The target is a DUF5872 domain-containing protein.

Target sequence: MQIELKIILLNNRMKIYFKDYPEFKPNITPKEMFEIGIMGGSYFREIKSPKTKKTYKNHHKKFKFLNNISKEKLTKQTYDKNINFYKVEVGTSYEFWMSKNWIKEEYDPYGWIQWYCNFYQGRRTDDDLRQINRWKKSTGPKGRFRNQLQRKINEVGSNNEKIYPRLRQTLLHWGFDSRKMKVNK

Starting minibinder sequence: DEDEDDDILFLLAVLFHFFEDEDDEEEDRKLDEIRRRYRRNRERAKAAGISPDEFLRRILRELLELFQ

Co-folded model of the target and the binder:
């Protein structure tokens, strides 16, 4: 009993741990991302693929951890930057990203955040390594954008949430809450 | 300027897939091109009253066409 309680408390403190991919270390859950405000509230809106002509809707309903989040944070028809935590517009349109072929509709027609939702709740596919590598290059411990923000924080000597809002909002869309960053030696 | 740094890093984040397979030197060259185009057009956009979001959308479109 005491060992089980200690393990449960450790799991609660860690919150996000993937035994099979321990190098993948987002620090905010998909639920928390949508609660705090991402993608202008429109991420799971109804979309039509320009490539396949398929219509995708109601994909947010596949995730029970999203059930109590308001529709204006999930399926808003128009991107509203005021829904975003940092109040800035970041991201590109679905139609553009489909034209560049980096969305694999057979896995996650909405993109990386949908992949993270599926991965977080236990789905495993042969697309996982590609999606984790995209995170590593942008946002992992050696990721270009995380390192740039870390350098700025170290230069200032504090982590001021009010500066670099577009970078912070972008990192948030990759599952990384920059408010948890510390000044490094 | 902090606003410029934020805008440039945002543009790089949006263009993330273009740099996925590139080495650090090629990424640095592309970042320098992003900076040049941003700086070249920023003052004109301000003078014309173009909003910051519209300016970034225009620069993003230009960069996407440049990098193909």
């Amino acid at each position: 009993m005491q060992i089980e309680l200690k393990i449960i408390l450790l799991n609660n403190r860690m919150k996000i741990y993937f035994k099979d991919y321990p190098e993948f270390k987002p620090n905010i859950t998909p639920k928390e991302m949508f609660e705090i405000g991402i993608m202008g509230g429109s991420y799971f809106r109804e979309i039509k693929s320009p490539k396949t002509k398929k219509t995708y809707k109601n994909h947010h309903k596949k995730f029970k951890f999203l059930n109590n989040i308001s529709k204006e944070k999930l399926t808003k028809q128009t991107y509203d930057k005021n829904i975003n935590f940092y109040k800035v517009e970041v991201g590109t349109s679905y139609e553009f990203w489909m034209s560049k072929n980096w969305i694999k509709e057979e896995y996650d027609p909405y993109g990386w955040i949908q992949w993270y939702c599926n991965f977080y709740q236990g789905r495993r596919t042969d697309d996982d390594l590609r999606q984790i590598n995209r995170w590593k290059k942008s946002t992992g411990p050696k990721g270009r954008f995380r390192n740039q923000l870390q350098r700025k924080i170290n230069e200032v000597g504090s982590n001021n949430e009010k500066i670099y809002p577009r970078l912070r909002q972008t990192l948030l869309h990759w599952g990384f809450d920059s408010r948890k960053m510390k000044v490094n030696k | 300027d902090e606003d410029e740094d934020d805008d440039i890093l945002f543009l790089l984040a949006v263009l993330f897939h273009f740099f996925e397979d590139e080495d650090d030197e090629e990424e640095d060259r592309k970042l320098d091109e992003i900076r040049r185009r941003y700086r070249r057009n920023r003052e004109r956009a301000k003078a014309a009253g173009i909003s910051p979001d519209e300016f970034l959308r225009r620069i993003l479109r230009e960069l996407l066409e440049l990098f193909q």

All structures and binding effects described here are inferred by computation, not observed in experiments.

The first step is F10L, in binder helix 1, where the phenylalanine packs against target V90 and R166. The result is a large predicted loss, and the starting design remains the template, the best design so far, on which the next substitutions are made. The variant has no reliable pose. Leucine keeps the hydrophobic character but is smaller and lacks a flat ring, so it probably fits less well between the valine and the arginine.

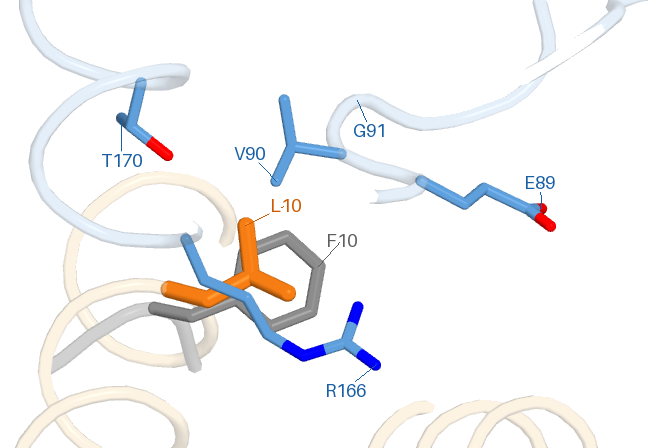
F10L on the template's pose near target V90 and R166, with the old side chain gray, the new one orange and target residues blue. Each close-up shows one of several predicted models, with close polar atoms joined by dashes; the discussion ignores those that don't recur across predictions.

Next comes L9D/F10W. Binder L9 lies against target Q148 and L167, beside F10 and its contacts with target V90 and R166. Predicted affinity is much lower, and the model cannot place the binder with confidence. Aspartate would bring a charge against a hydrophobic leucine, while tryptophan may be too bulky for the phenylalanine's site. Either could be responsible.

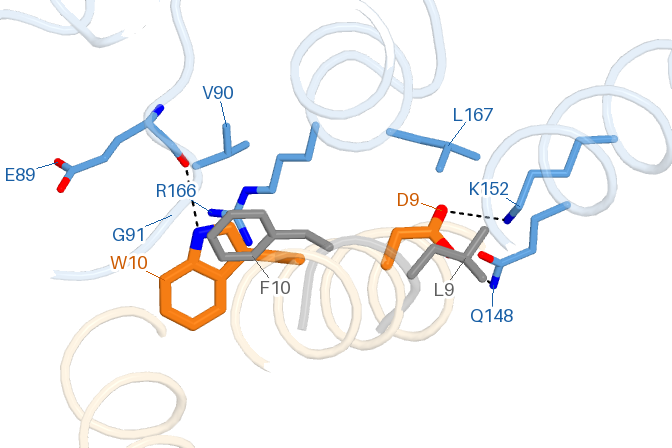
L9D/F10W with target V90, Q148, R166 and L167.

D5P/Q68I alters both ends of the binder. D5, early in helix 1, forms a salt bridge with target K152, and the terminal Q68 hydrogen-bonds to target K100 through its backbone. The pair is far inferior by the score and yields no dependable pose. Proline gives up the charge and may distort the helix, whereas isoleucine could in principle keep a backbone bond, but the two effects are not separated.

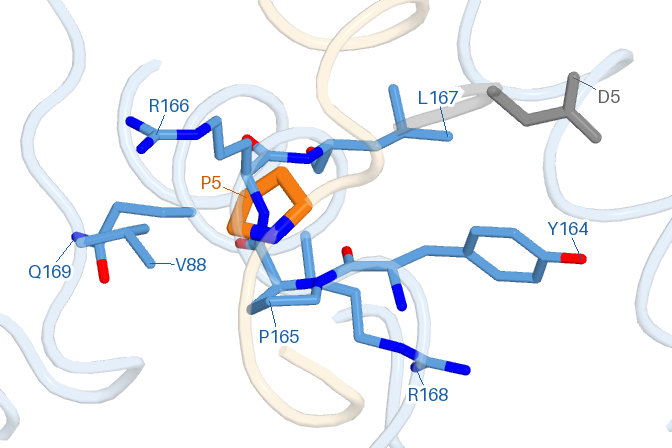
D5P on the template's pose, near target Y164, P165 and R166.

In D6E/F18K, both substitutions fall in helix 1. Binder D6 nestles against target Y164, P165 and R166 and hydrogen-bonds to the backbone of R166 and L167, while binder F18 rests on target K100. This variant is less likely to bind, by the model, and its placement is uncertain. Glutamate's extra carbon may carry the carboxylate past its backbone partners, and the new lysine could be repelled by target K100.

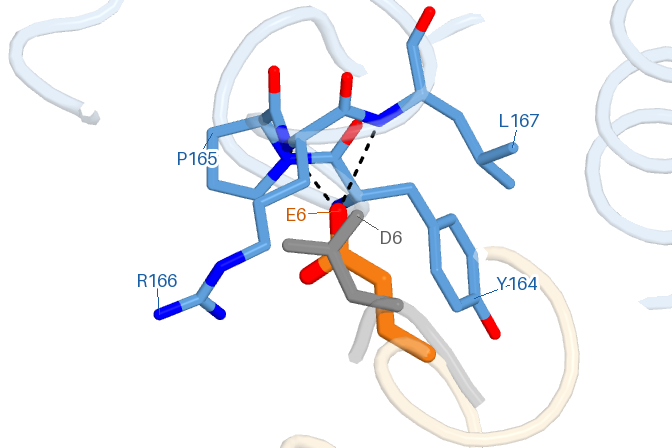
D6E with target Y164, P165, R166 and L167.

The following step is L12I/L31P. Binder L12, in helix 1, packs against target R144 and F145, and L31, in helix 2, only grazes target R144. Together they are predicted to diminish binding sharply. No credible pose emerges. Proline within a helix removes a backbone hydrogen bond and could upset the binder's fold, although the branching of isoleucine close to the backbone may also fit poorly.

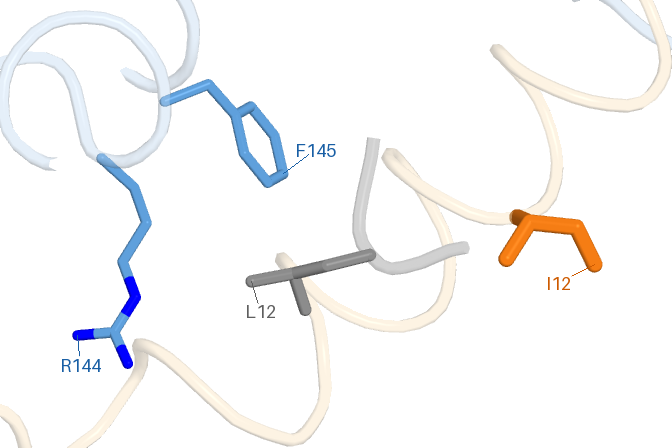
L12I on the template's pose, beside target R144 and F145.

D24E/L56M/L60Q involves helices 2 and 3. Of these binder residues, only L56 has a steady target contact, packing against R166. The outcome is a predicted gain, and this variant becomes the template. Binder M56 still lies against target R166, Q60 brushes target G91 and T92, and E24 has no regular partner. Flexible methionine may adapt better to the arginine, and glutamine may suit the polar edge of the site. The contacts change too little to explain the gain or assign it to one substitution.

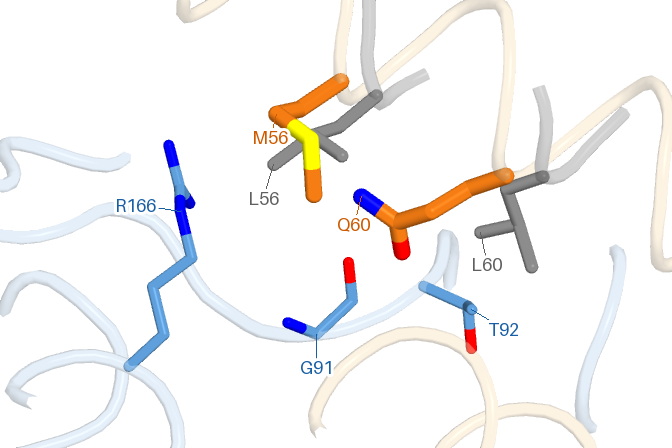
L56M and L60Q with target G91, T92 and R166.

D6I is then tried alone, replacing the binder aspartate that bonds to the backbone of target R166 and L167. Predicted affinity is far lower, with no trustworthy pose. An isoleucine side chain cannot accept hydrogen bonds, so it would probably cover the target's backbone NH groups while leaving them unsatisfied.

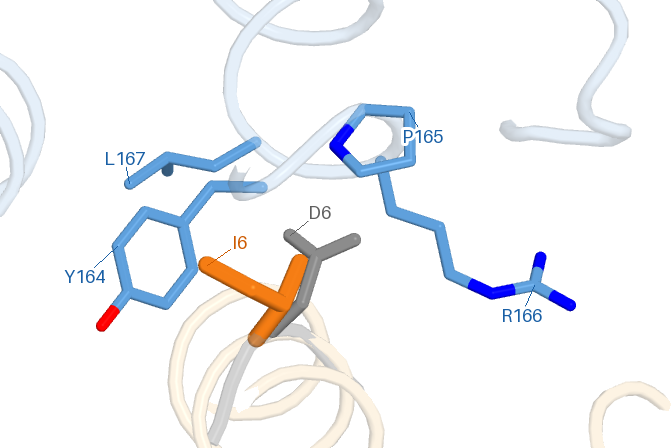
D6I on the template's pose, with target Y164, P165, R166 and L167.

The next step is A13I/V14I/D53E. In binder helix 1, A13 packs against target F145 and V14 lightly touches target T92. In helix 3, D53 forms salt bridges with target K81 and R166, close to the like charge of target E89. The model finds this variant much less likely to bind and settles on no pose. All three side chains grow, so the isoleucines may crowd the helix face, or the glutamate may reach too near target E89.

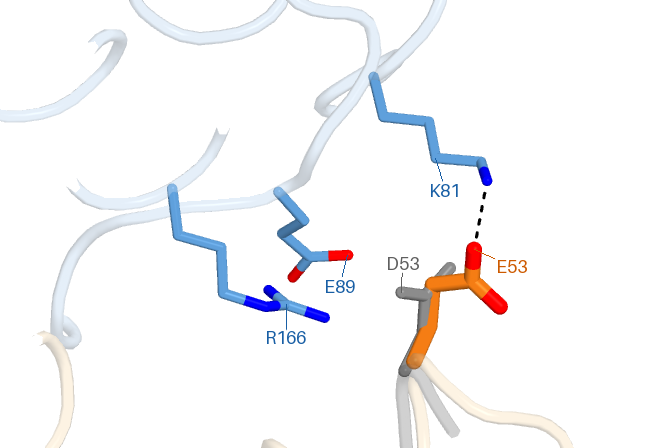
D53E among target K81, E89 and R166.

D7E/F10K/F18W changes three positions along helix 1. Binder D7 pairs with the charge of target R166, F10 packs against target V90 and R166, and F18 now lies on target F96 and W102. A large predicted loss follows, without a reliable pose. Lysine at position 10 is a plausible cause, since it removes the ring and sets a positive charge beside the arginine. The other two substitutions may contribute.

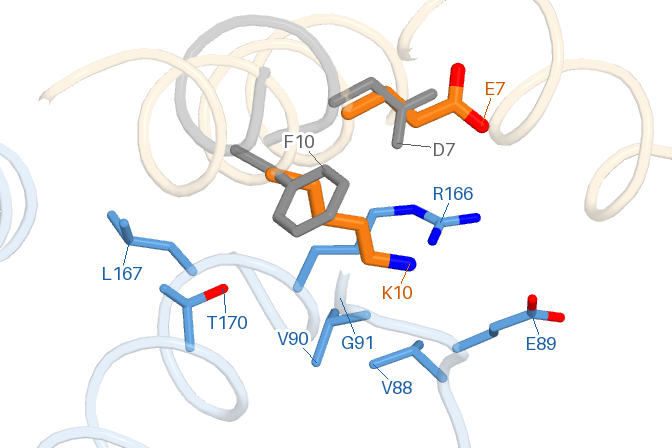
D7E and F10K on the template's pose, near target V90 and R166.

A13M/H17P acts on the later turns of helix 1, where binder A13 touches target F145 and H17 touches target W102. The pair is predicted to boost binding and is adopted as the template. M13 reaches target T170 and L171 as well as F145, and P17 packs against target W97 and W102. Elsewhere, binder E2 takes over from D5 in the salt bridge with target K152. The long, unbranched methionine probably fills space that alanine left empty. Proline may be tolerated because it sits near the end of the helix, where its ring offers a nonpolar surface to the tryptophans. Neither substitution is tested alone.

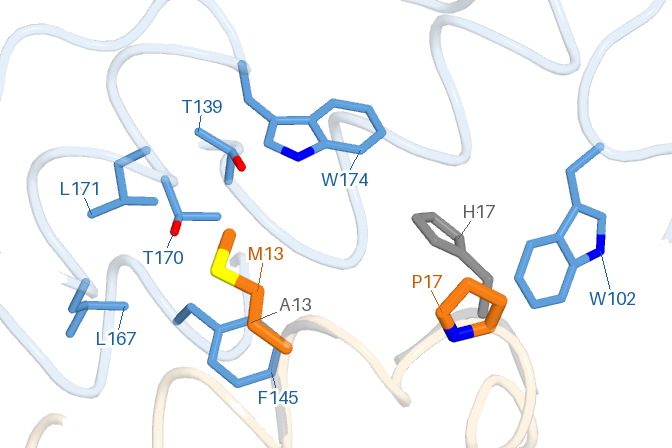
A13M/H17P with target W102, F145, T170 and L171.

The new template receives M13L/D53S/M56E. Binder M13 contacts target F145, T170 and L171, D53 bridges target K81 and R166, and M56 packs against target R166. By the score, the variant is greatly inferior, and its pose is unresolved. Leucine has less reach than methionine, serine cannot form salt bridges, and glutamate puts a charge where a nonpolar side chain lay. Any of these could weaken the interface.

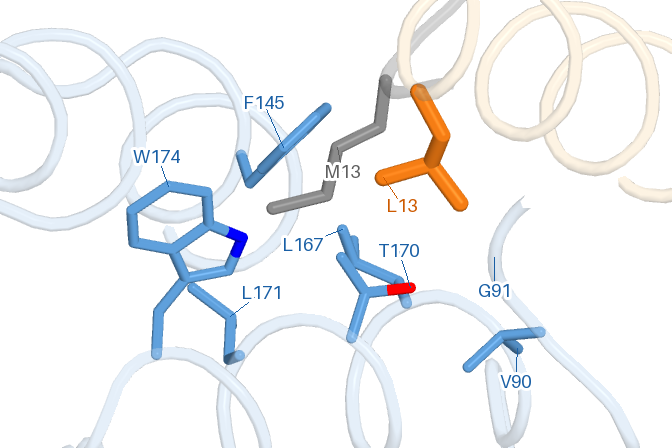
M13L with target F145, T170 and L171.

M13L/D53S makes the same changes to the binder's contacts around target F145, K81 and R166, but leaves binder M56 in place. Predicted affinity is again much lower, and again no firm pose appears. M56E is therefore not needed for a large loss. Poorer packing at position 13, the missing charge at 53, or both may account for it.

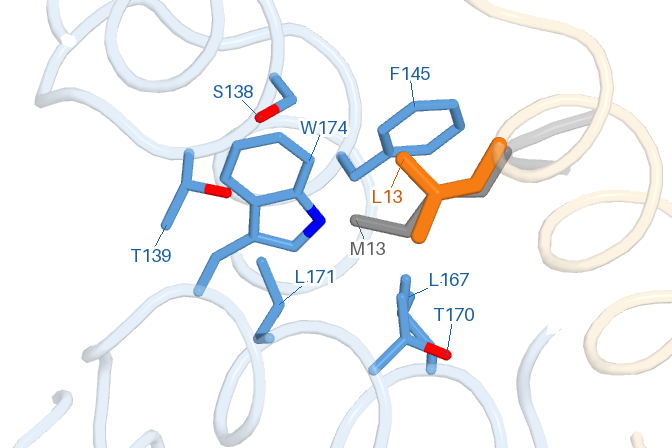
M13L among target F145, L167, T170, L171 and W174.

In L12F/F18Y/E20D, binder L12 starts out against target F145 and F18 against target F96 and W102, while E20, in the loop after helix 1, skims target K137. The step is predicted to diminish binding greatly. The binder shifts: F12 moves onto target R144, D20 just reaches that arginine, and Y18 packs against target W102, R134 and K137, hydrogen-bonding to R134. Binder F19 and D21 also engage target R144, but binder E2 loses target K152 and binder L9 loses target Y164. The new contacts apparently fail to make up for displacing the start of helix 1.

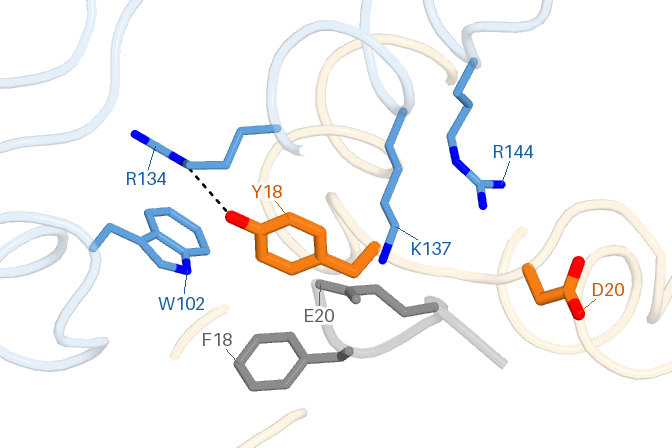
F18Y and E20D with target W102, R134, K137 and R144, the old binder laid onto the new pose.

D6N returns to the binder aspartate held against the backbone of target R166 and L167. The variant is far less likely to bind, by the model, which gives it no convincing pose. Asparagine is nearly the same size but neutral, suggesting that the charge matters. A carboxylate is generally a stronger partner than an amide for backbone NH groups, and here it also lies near an arginine.

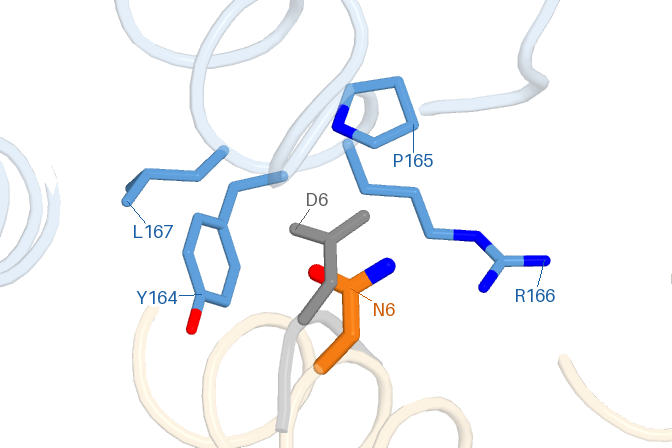
D6N with target Y164, P165, R166 and L167.

E27Q also exchanges an acid for its amide, here in binder helix 2, where E27 forms a salt bridge with target R144. Predicted affinity is higher, and the substitution is carried into the template. Q27 hydrogen-bonds to target R144, while binder D28 gains a salt bridge with that arginine and binder E24 gains one with target R151. Binder D53 and Q68 lose their packing against target K81 and F96, respectively. Removing one charge from this acidic stretch may ease repulsion and let its neighbors pair with the target.

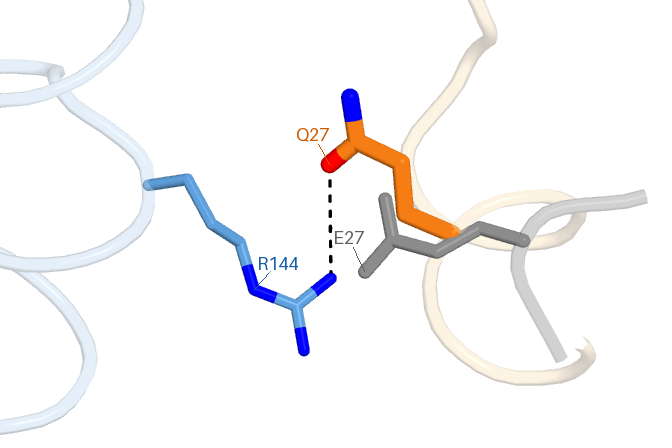
E27Q beside target R144.

On this template, D6N/M56L combines the amide at position 6 with a return to leucine at 56. Both old binder residues pack against target R166, and D6 bonds to the backbone of target R166 and L167. The result is a predicted loss. N6 keeps its packing but bonds only to R166, and L56 still touches that arginine. Binder E2 gains contact with target Y164 and loses its salt bridge with target K152. Weaker anchoring at position 6 is a likely cause, though the leucine may share in it.

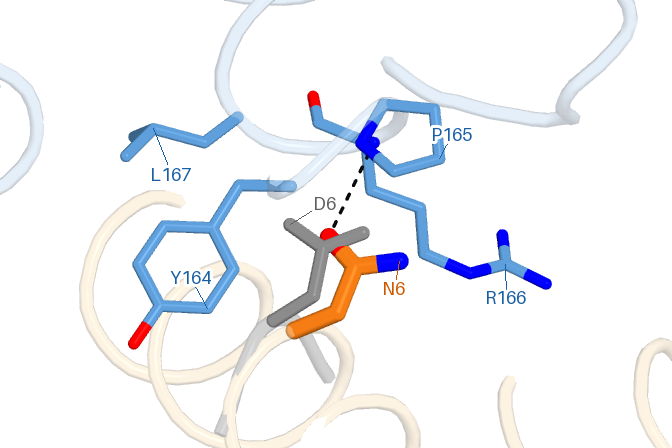
D6N near target Y164, P165, R166 and L167.

D6N/L12Q alters the same backbone-bonding aspartate along with binder L12, which packs against target F145. It is inferior by the score, so the template stays. N6 retains both backbone bonds, and Q12 still meets target F145. Binder L9, M13 and F18 add contacts with target L167, W174 and W102, respectively, while binder E24 loses its bridge to target R151. Since the backbone bonds survive, the absent charge is a more consistent explanation for the D6N variants than a broken bond. Polar glutamine may also be a poorer partner for the aromatic ring.

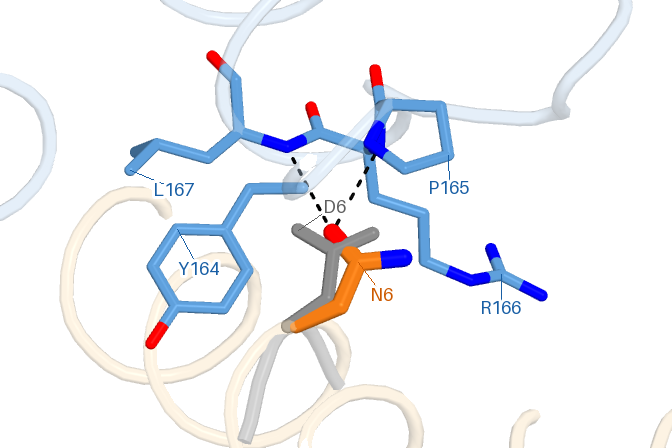
D6N against target Y164, P165, R166 and L167.

The best design overall carries A13M/H17P/D24E/E27Q/L56M/L60Q. It is far superior to the starting design by the score, and its interface is predicted with confidence.

Final sequence: DEDEDDDILFLLMVLFPFFEDEDEEEQDRKLDEIRRRYRRNRERAKAAGISPDEFMRRIQRELLELFQ

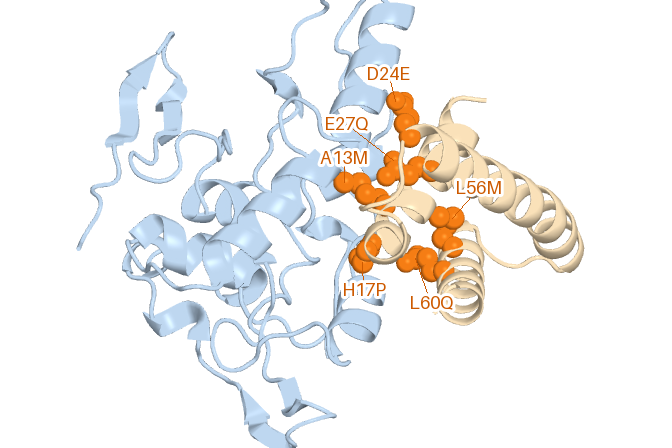
The final complex, with the target pale blue, the binder pale orange and the side chains that differ from the start as orange spheres.

Against this target, the predictions favor a binder whose first helix carries most of the interface. The best-supported choices are aspartate at binder position 6, bonding to the backbone of target R166 and L167, and phenylalanine at 10, against target V90 and R166. Leucines at binder 9 and 12 meet target Y164 and F145, and binder F16 lies along target K137, S138, R144 and F145. Methionine at binder 13, reaching toward target L171, is favored together with proline at 17, against target W97 and W102.

Around this core, the model favors acids facing the target's basic residues: binder E2 with K152, D7 with R166, D21 with K137, E24 with R151, D28 with R144, and D53 with K81 and R166. More negative charge is not always preferred, since neutral glutamine is favored at binder 27. The predictions argue against removing the charge at binder 6 or the ring at 10. With less certainty, because these were changed only in combination, they also disfavor branched side chains at binder 13, replacement of L9, L12, F18 or D53, and proline at 5 or 31.